The binder covered a surface of bacterial leucyl/phenylalanyl-tRNA--protein transferase made up of an exposed β-strand edge, the aromatic and polar loop residues beside it, and part of the N-terminal tail.

Target: MSKPQPPSRLTTDLLLQAYRIGYFPMAEDRFAKEVFWVRPDIRGVIPLKGFHLPKSLRKVVRQDRFEVRLNTAFREVMRGCAAPRTNREQTWINGQILDVYDRLHLQGNAHSIESWRDGQLVGGLYGVSIGGAFFGESMFSTETDASKVALVHLVGRLLAGGFRLLDAQFQNDHLTQFGAQEIVAKEYQHMLNEALAVKGDMTALPAQIRGSTILQSITQTS

Starting binder, 92 residues: MEYSRKGNSLTLSAERIDESVIFNLDVILKGRLFEVQVISEDIDRESLKKSLRSLFSFVRMLLEFFIGDGEPVENIQTDEVIEDFLDEFLSQ

Folding the sequences together gives this model.
């Protein structure tokens, strides 16, 4: 009975309300006009305290192979996630979705982690923050490890900011290396409610930070 | 409206709100539930059919992409299901 009722226009208020009850928007492709609201009963979650960092990726992060920035090119990150690839034509982001997330960004509820190299945006991710929950929406990479480095920086920032939940919507094989788990609906809703009751801070660390400092945030035990 | 086979199910429902119709398709596949909604801003039959065709098409793609093989396996005449659903829904 209490399912969200999407309006004819996709608004930031509707989107935030949908996340609180486990819905998120998708489009069939970047040219599609329709937006579909999806709620799976099994969610992919990346553990923050149990985050696994492969040794080879740790080295790439420590070396600062990419310059990583927070919130300097949000719309460009979304365009990267929506762009067709040579071996993939399917995206789940249309213009309506891009526009509403850009508005969320301007009001402080959506964020980008960006991997830069030689002045070029070569990967990144974006997502939504509500309280202590972060919903990872999508990521892209045009150079090896660029999106993975952005993910490691995200986790370090979420830990430093007191976040409790990193939601990935769906588990996939690429996230298993980081300790991602499938969580059933009842447990997920409990975790989400706990995370929503905490105030996470996406700006607890400077907008640009070295990989060695991010690694401290992930491995800090004392 | 519900279609069930081998423990899988599709449940289509609709609600009219002002000058719009919200369609909901609940999909149970291999014990997993997916709830998918779309809104049609026009209430004429052809617009409603277009939204329903898009909804079924999207759900098929979603299941194929995220759940893997075994879907969409499809014996349902989608156009006939849509026409029958709309006959009943619009008669209310």
């Amino acid at each position: 009975m209490s399912k969200p009722q999407p309006p004819s226009r996709l608004t930031t208020d509707l989107l935030l309300q949908a996340y609180r009850i486990g819905y998120f928007p998708m489009a069939e492709d970047r040219f599609a006009k329709e937006v579909f609201w999806v709620r799976p009963d099994i969610r992919g979650v990346i553990p923050l305290k149990g985050f696994h960092l492969p040794k080879s990726l740790r080295k790439v992060v420590r070396q600062d192979r990419f310059e990583v920035r927070l919130n300097t090119a949000f719309r460009e990150v979304m365009r990267g996630c929506a762009a067709p690839r040579t071996n993939r034509e399917q995206t789940w982001i249309n213009g309506q979705i891009l526009d509403v997330y850009d508005r969320l960004h301007l009001q402080g509820n959506a964020h980008s982690i960006e991997s830069w190299r030689d002045g070029q945006l070569v990967g990144g991710l974006y997502g939504v923050s509500i309280g202590g929950a972060f919903f990872g929406e999508s990521m892209f990479s045009t150079e090896t490890d660029a999106s993975k480095v952005a993910l490691v920086h995200l986790v370090g920032r979420l830990l430093a900011g007191g976040f409790r939940l990193l939601d990935a919507q769906f588990q996939n094989d690429h996230l298993t290396q980081f300790g991602a788990q499938e969580i059933v609906a009842k447990e997920y809703q409990h975790m989400l409610n706990e995370a929503l009751a905490v105030k996470g801070d996406m700006t607890a660390l400077p907008a640009q930070i070295r990989g060695s400092t991010i690694l401290q945030s992930i491995t800090q035990t004392s | 409206m519900e279609y069930s086979r081998k423990g899988n199910s599709l449940t289509l429902s609709a609600e009219r709100i002002d000058e719009s119709v919200i369609f909901n398709l609940d999909v149970i596949l291999k014990g997993r539930l997916f709830e998918v909604q779309v809104i049609s801003e026009d209430i004429d039959r052809e617009s409603l059919k277009k939204s329903l065709r898009s909804l079924f098409s999207f759900v098929r793609m979603l299941l194929e992409f995220f759940i893997g093989d075994g879907e969409p396996v499809e014996n349902i005449q989608t156009d006939e299901v849509i026409e029958d659903f709309l006959d009943e829904f619009l008669s209310q």

The binder's fourth strand paired with the target through backbone hydrogen bonds to W37, R39 and D41, while its helix lay over target M26, E28, F36, W92 and F170. All structures were computed, as was every verdict on whether a mutation helped or hurt binding; nothing was measured. Each design was built on, and compared with, the best one so far, called the template.

## Design 1: I39→Y

With I39→Y, the design ranked about level with the template. The isoleucine, on the pairing strand, had only grazed target P6 and P7, whereas tyrosine packed against both and reached S8. The added contact with the tail brought no predicted gain, and I39 stayed.

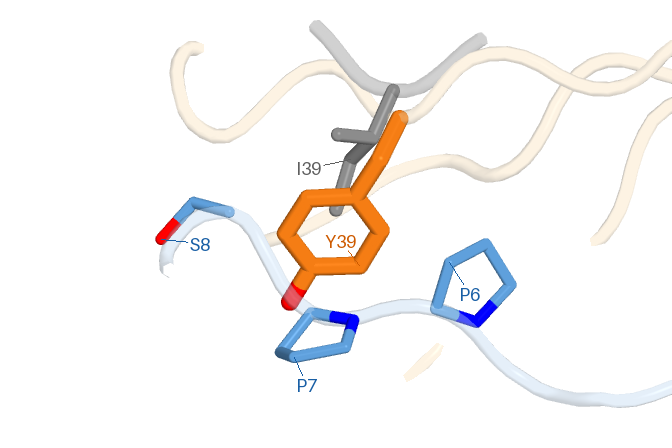
I39→Y beside target P6, P7 and S8, with the old side chain in gray, the new one in orange and target residues in blue. Only one of the repeated predictions is pictured each time, with dashes for its possible hydrogen bonds; some don't hold up in repeat predictions, and the text doesn't count them.

## Design 2: Q37→I

Q37→I strengthened the modelled interaction, and this design became the template. Isoleucine kept the glutamine's backbone hydrogen bond to target W37 and added packing against Y23 and W37. A β-branched, nonpolar side chain suits both a strand and aromatic neighbours, which probably outweighed the loss of binder R32's packing on target I42 and binder V36's on target V38.

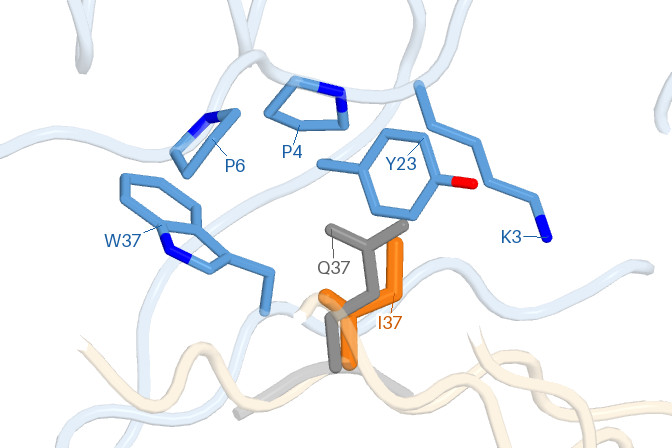
Q37→I with target Y23, W37 and nearby tail residues.

## Design 3: L62→E + F65→L

The helix mutations L62→E + F65→L ranked far worse and were dropped. L62 had packed on target M26, which glutamate hardly touched. Residue 65 moved from target W92 to Q90, and binder F58 also lost W92. A carboxylate in this largely nonpolar patch is a plausible cause, though neither mutation was tested alone.

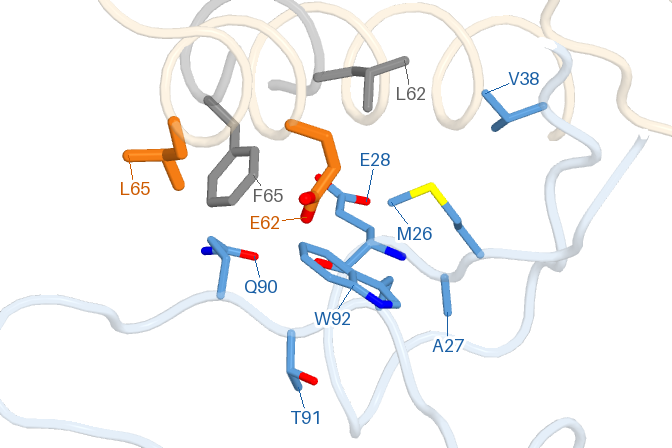
L62→E + F65→L with target M26, Q90, W92 and their neighbours.

## Design 4: L29→H

L29→H left the modelled interaction essentially unchanged. Neither side chain at this third-strand position made lasting contact with the target. Elsewhere, binder R32 lost its salt bridge to target E182 while small packing contacts appeared. The template kept L29.

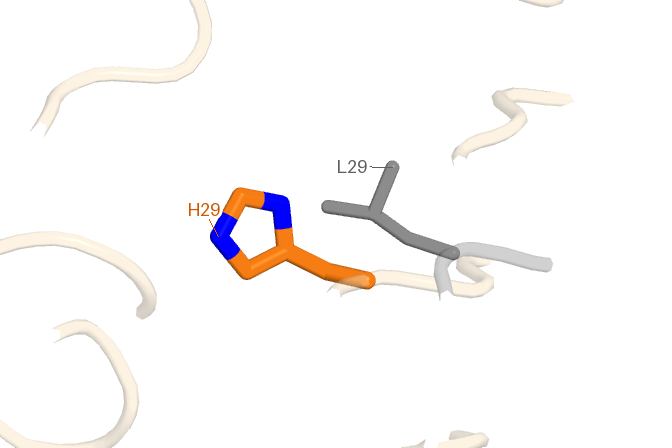
L29→H, with no target residue near enough to be drawn.

## Design 5: S20→M + E35→F

S20→M + E35→F weakened the modelled interaction and was not kept. Residue 20, in the third strand, had no stable target contact either way. On the pairing strand, E35 had hydrogen-bonded to target Y23 and formed a salt bridge with R39. Phenylalanine packed on both and retained the backbone bond to R39, but lost the polar side-chain links. The pairing of mutations left the cause unresolved.

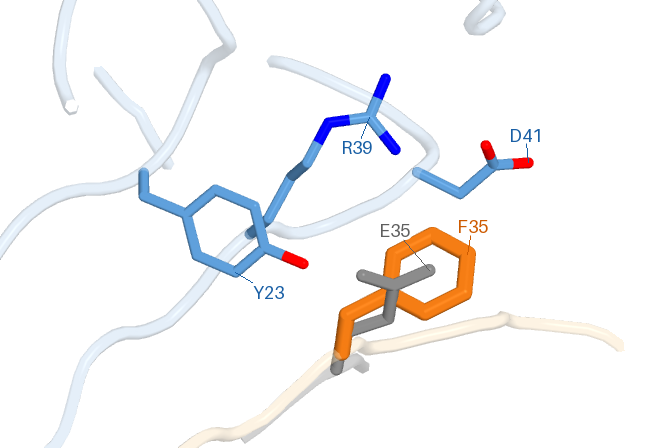
E35→F with target Y23, R39 and D41.

## Design 6: I37→E + L62→E

I37→E + L62→E ranked far below the template and was discarded. No reliable bound arrangement was predicted, so the new contacts could not be read. The mutations put charges where I37 had packed on target Y23 and W37, and L62 on target M26. Stripping water from carboxylates is costly at such sites, and either or both may have been responsible.

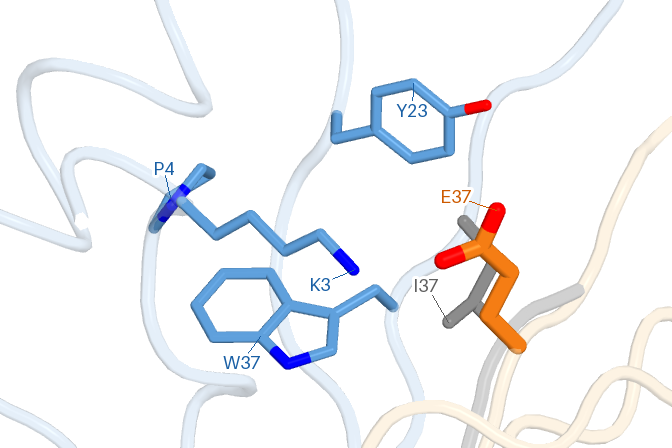
I37→E with target K3, P4, Y23 and W37.

## Design 7: I22→A

The ranking held steady with I22→A. This third-strand residue made no persistent target contact as isoleucine or alanine, so shortening it removed little from the interface. I22 was retained.

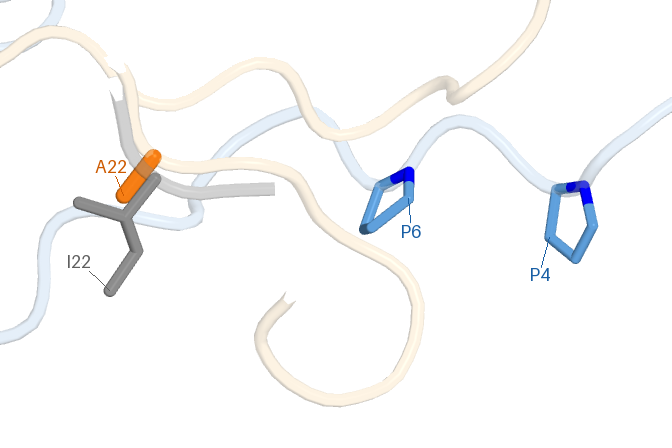
I22→A with target P4 and P6.

## Design 8: S57→R + F65→M

S57→R + F65→M made no clear difference to the modelled interaction. On the helix, arginine replaced serine's hydrogen bond to target E28 with a salt bridge and packing, while methionine lay on target W92 as phenylalanine had. Each apparently filled its predecessor's role, and the template was unchanged.

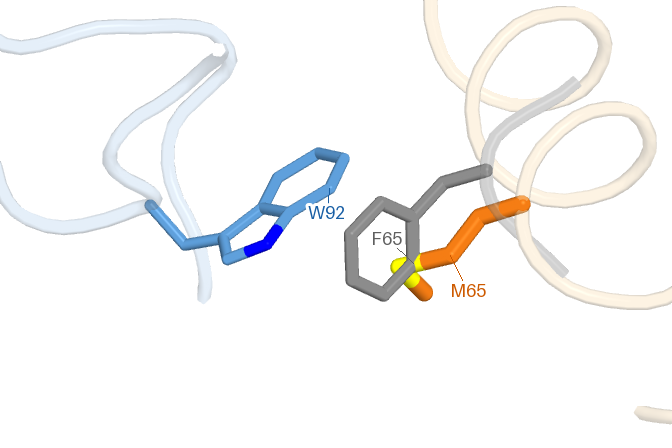
F65→M with target W92.

## Design 9: I39→A + F58→L

The modelled interaction became much weaker with I39→A + F58→L, and both were dropped. Binder F58 had spread from the helix across target M26, A27, E28, F36, V38 and W92; leucine reached only M26 and F36. Alanine at 39 also gave up packing on target P7. The missing ring seemed the likelier cause, given its broad footprint, but it was not isolated.

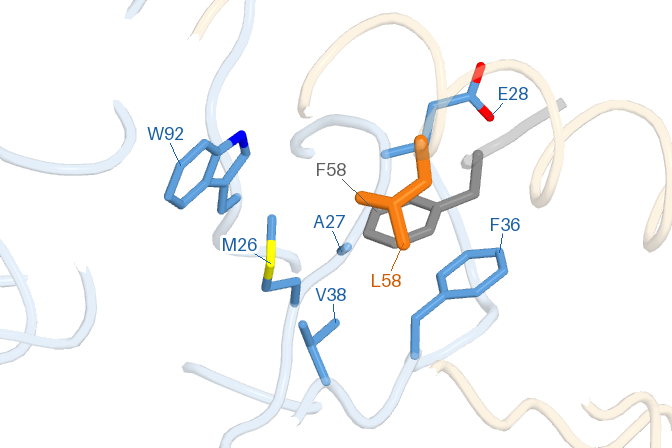
F58→L among target M26, A27, E28, F36, V38 and W92.

## Design 10: E35→R

E35→R ranked about the same as the template, which kept E35. Arginine preserved the backbone bond to target R39 and packed on Y23 and R39, but exchanged the salt bridge for a nearby like charge and lost the Y23 hydrogen bond. Those polar links therefore looked dispensable, and their loss alone would not explain design 5.

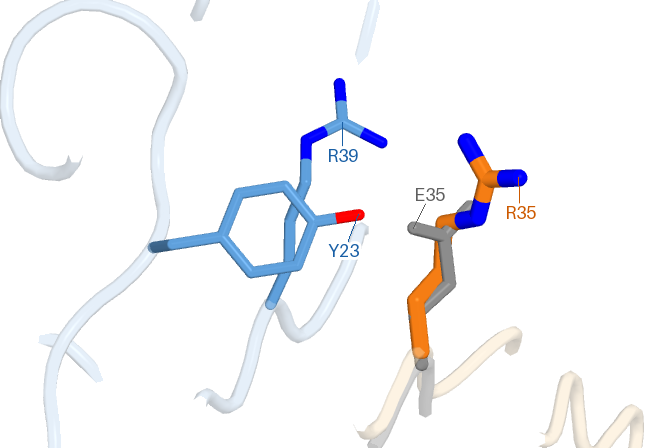
E35→R with target Y23 and R39.

## Design 11: L55→S + F58→M

Two helix mutations, L55→S + F58→M, ranked worse and were set aside. Serine scarcely reached target F36, where leucine had packed. Methionine kept target M26, A27 and F36 but lost E28, V38 and W92. As in design 9, a weaker prediction accompanied reduced coverage by residue 58, although L55→S may have contributed.

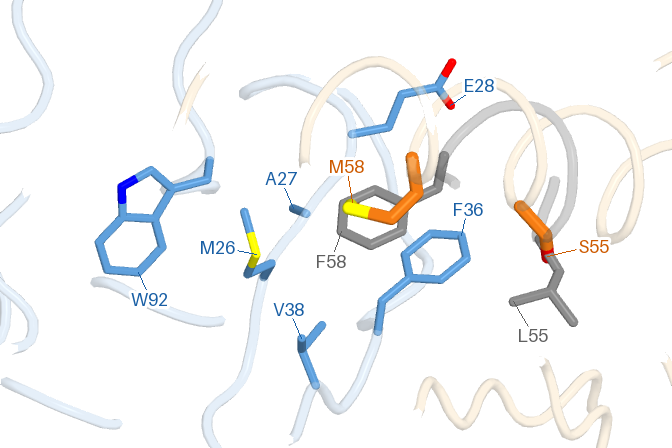
L55→S + F58→M with target M26, F36, W92 and surrounding residues.

## Design 12: L33→V

L33→V had no appreciable effect on the ranking. Valine, like leucine, packed on target D41 and paired with its backbone, an interaction that depends little on side-chain length. Target F170 lost contact with binder F34 and gained it with L62. The template kept L33.

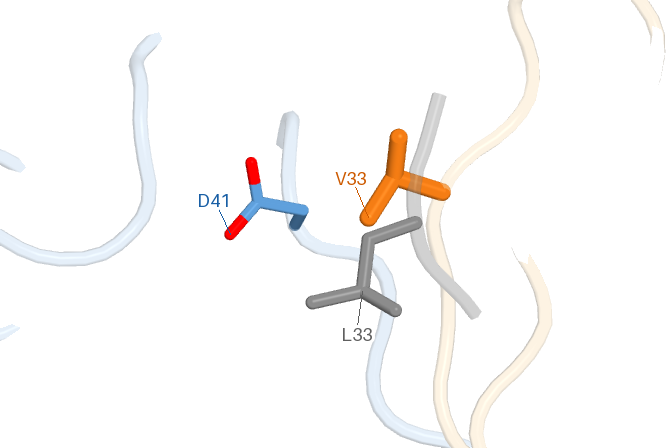
L33→V with target D41.

## Design 13: M61→K

With M61→K the modelled interaction grew stronger, giving a new template. Lysine preserved methionine's packing from the helix onto target E28 and Q90 and added a hydrogen bond to the E28 backbone. A long aliphatic stem with a charged tip probably suited this polar, acidic rim. Binder E35 also gained packing on target Y23, and binder V36 on target V38.

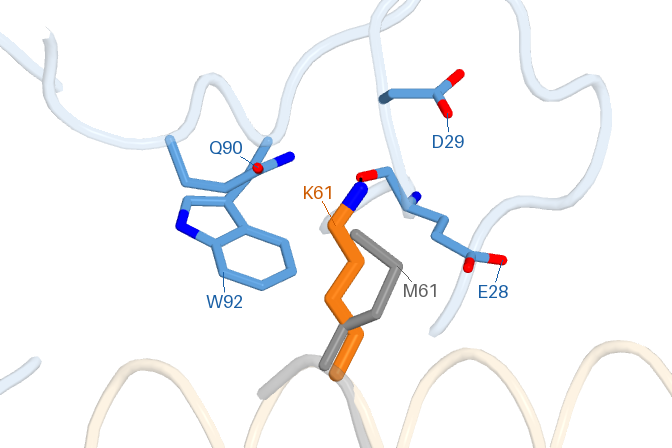
M61→K with target E28, D29, Q90 and W92.

## Design 14: I39→V

I39→V neither raised nor lowered the ranking noticeably. Both side chains only brushed target E34, in keeping with a peripheral position. A salt bridge appeared between binder K61 and target E28, but I39 remained in the template.

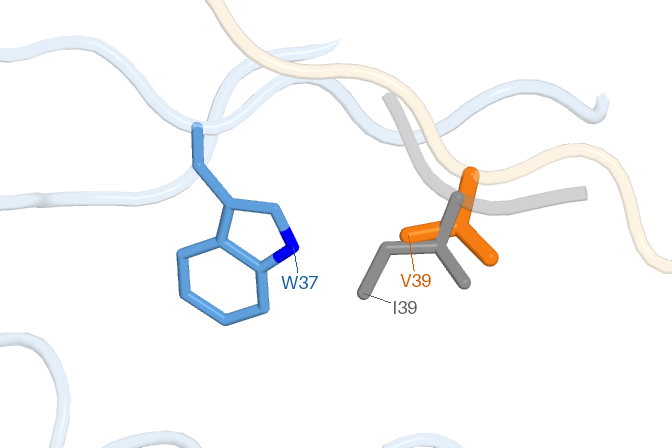
I39→V with target W37.

## Design 15: F34→M + E41→F

The modelled interaction stayed much the same with F34→M + E41→F, so neither was adopted. On the pairing strand, methionine kept target P40 and traded F170 for V38. In the following loop, phenylalanine packed on target R9, where glutamate had only skimmed S8. The ring at binder position 34 appeared replaceable.

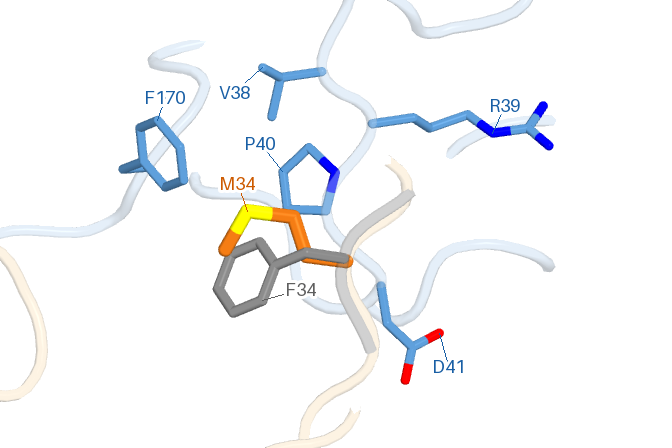
F34→M with target V38, P40, F170 and neighbouring residues.

## Design 16: F34→I + F65→K

F34→I + F65→K ranked better and became the template. Isoleucine kept target P40 but lost F170, which binder L62 picked up. Lysine stayed on target W92 and let go of Q90. Binder S51 gained a hydrogen bond to target E34, and K61 a salt bridge to E28, while the packing that E35 and V36 had gained in design 13 disappeared. Isoleucine favours strands and lysine can lie well along a tryptophan ring, but the contacts did not show which mutation mattered.

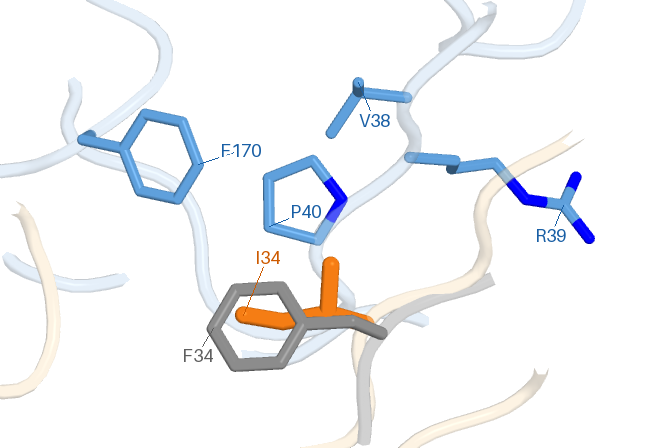
F34→I with target V38, R39, P40 and F170.

## What the predictions favor

Design 16 was the best overall, carrying F34→I + Q37→I + M61→K + F65→K. It ranked far better than the start, with a confidently predicted interface.

Final binder: MEYSRKGNSLTLSAERIDESVIFNLDVILKGRLIEVIVISEDIDRESLKKSLRSLFSFVRKLLEKFIGDGEPVENIQTDEVIEDFLDEFLSQ

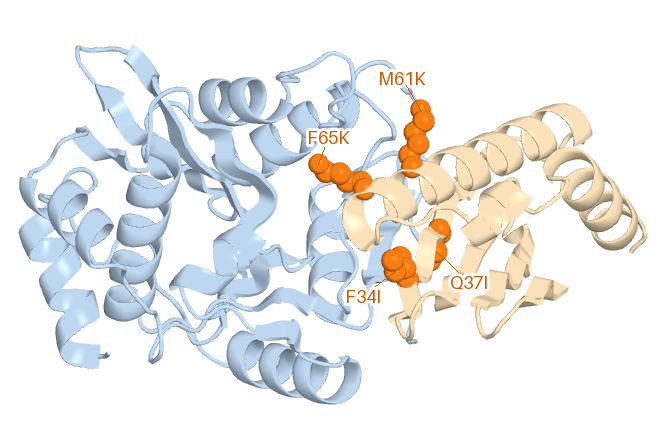
The final complex, with the target in pale blue, the binder in pale orange and side chains changed from the start as orange spheres.

The predictions favor a strand that pairs through binder positions 33, 35 and 37 with the backbone of target D41, R39 and W37. Position 37 did best with nonpolar, β-branched isoleucine against the target's Y23 and W37 region. Position 34 accepted several hydrophobic side chains on target P40, and position 35 tolerated either charge.

On the helix, the predictions favor keeping aromatic F58 across target M26, F36, V38 and W92, flanked by hydrophobic L55 and L62. At the rim, lysine suited position 61 beside target E28, and position 65 accepted phenylalanine, methionine or lysine on target W92.

The changes to avoid, all inferred from paired mutations, are glutamate at binder position 62 or 37, smaller or more flexible side chains at 58, serine at 55 and possibly phenylalanine at 35. The single substitutions at binder positions 22, 29, 33 and 39 offered no predicted benefit.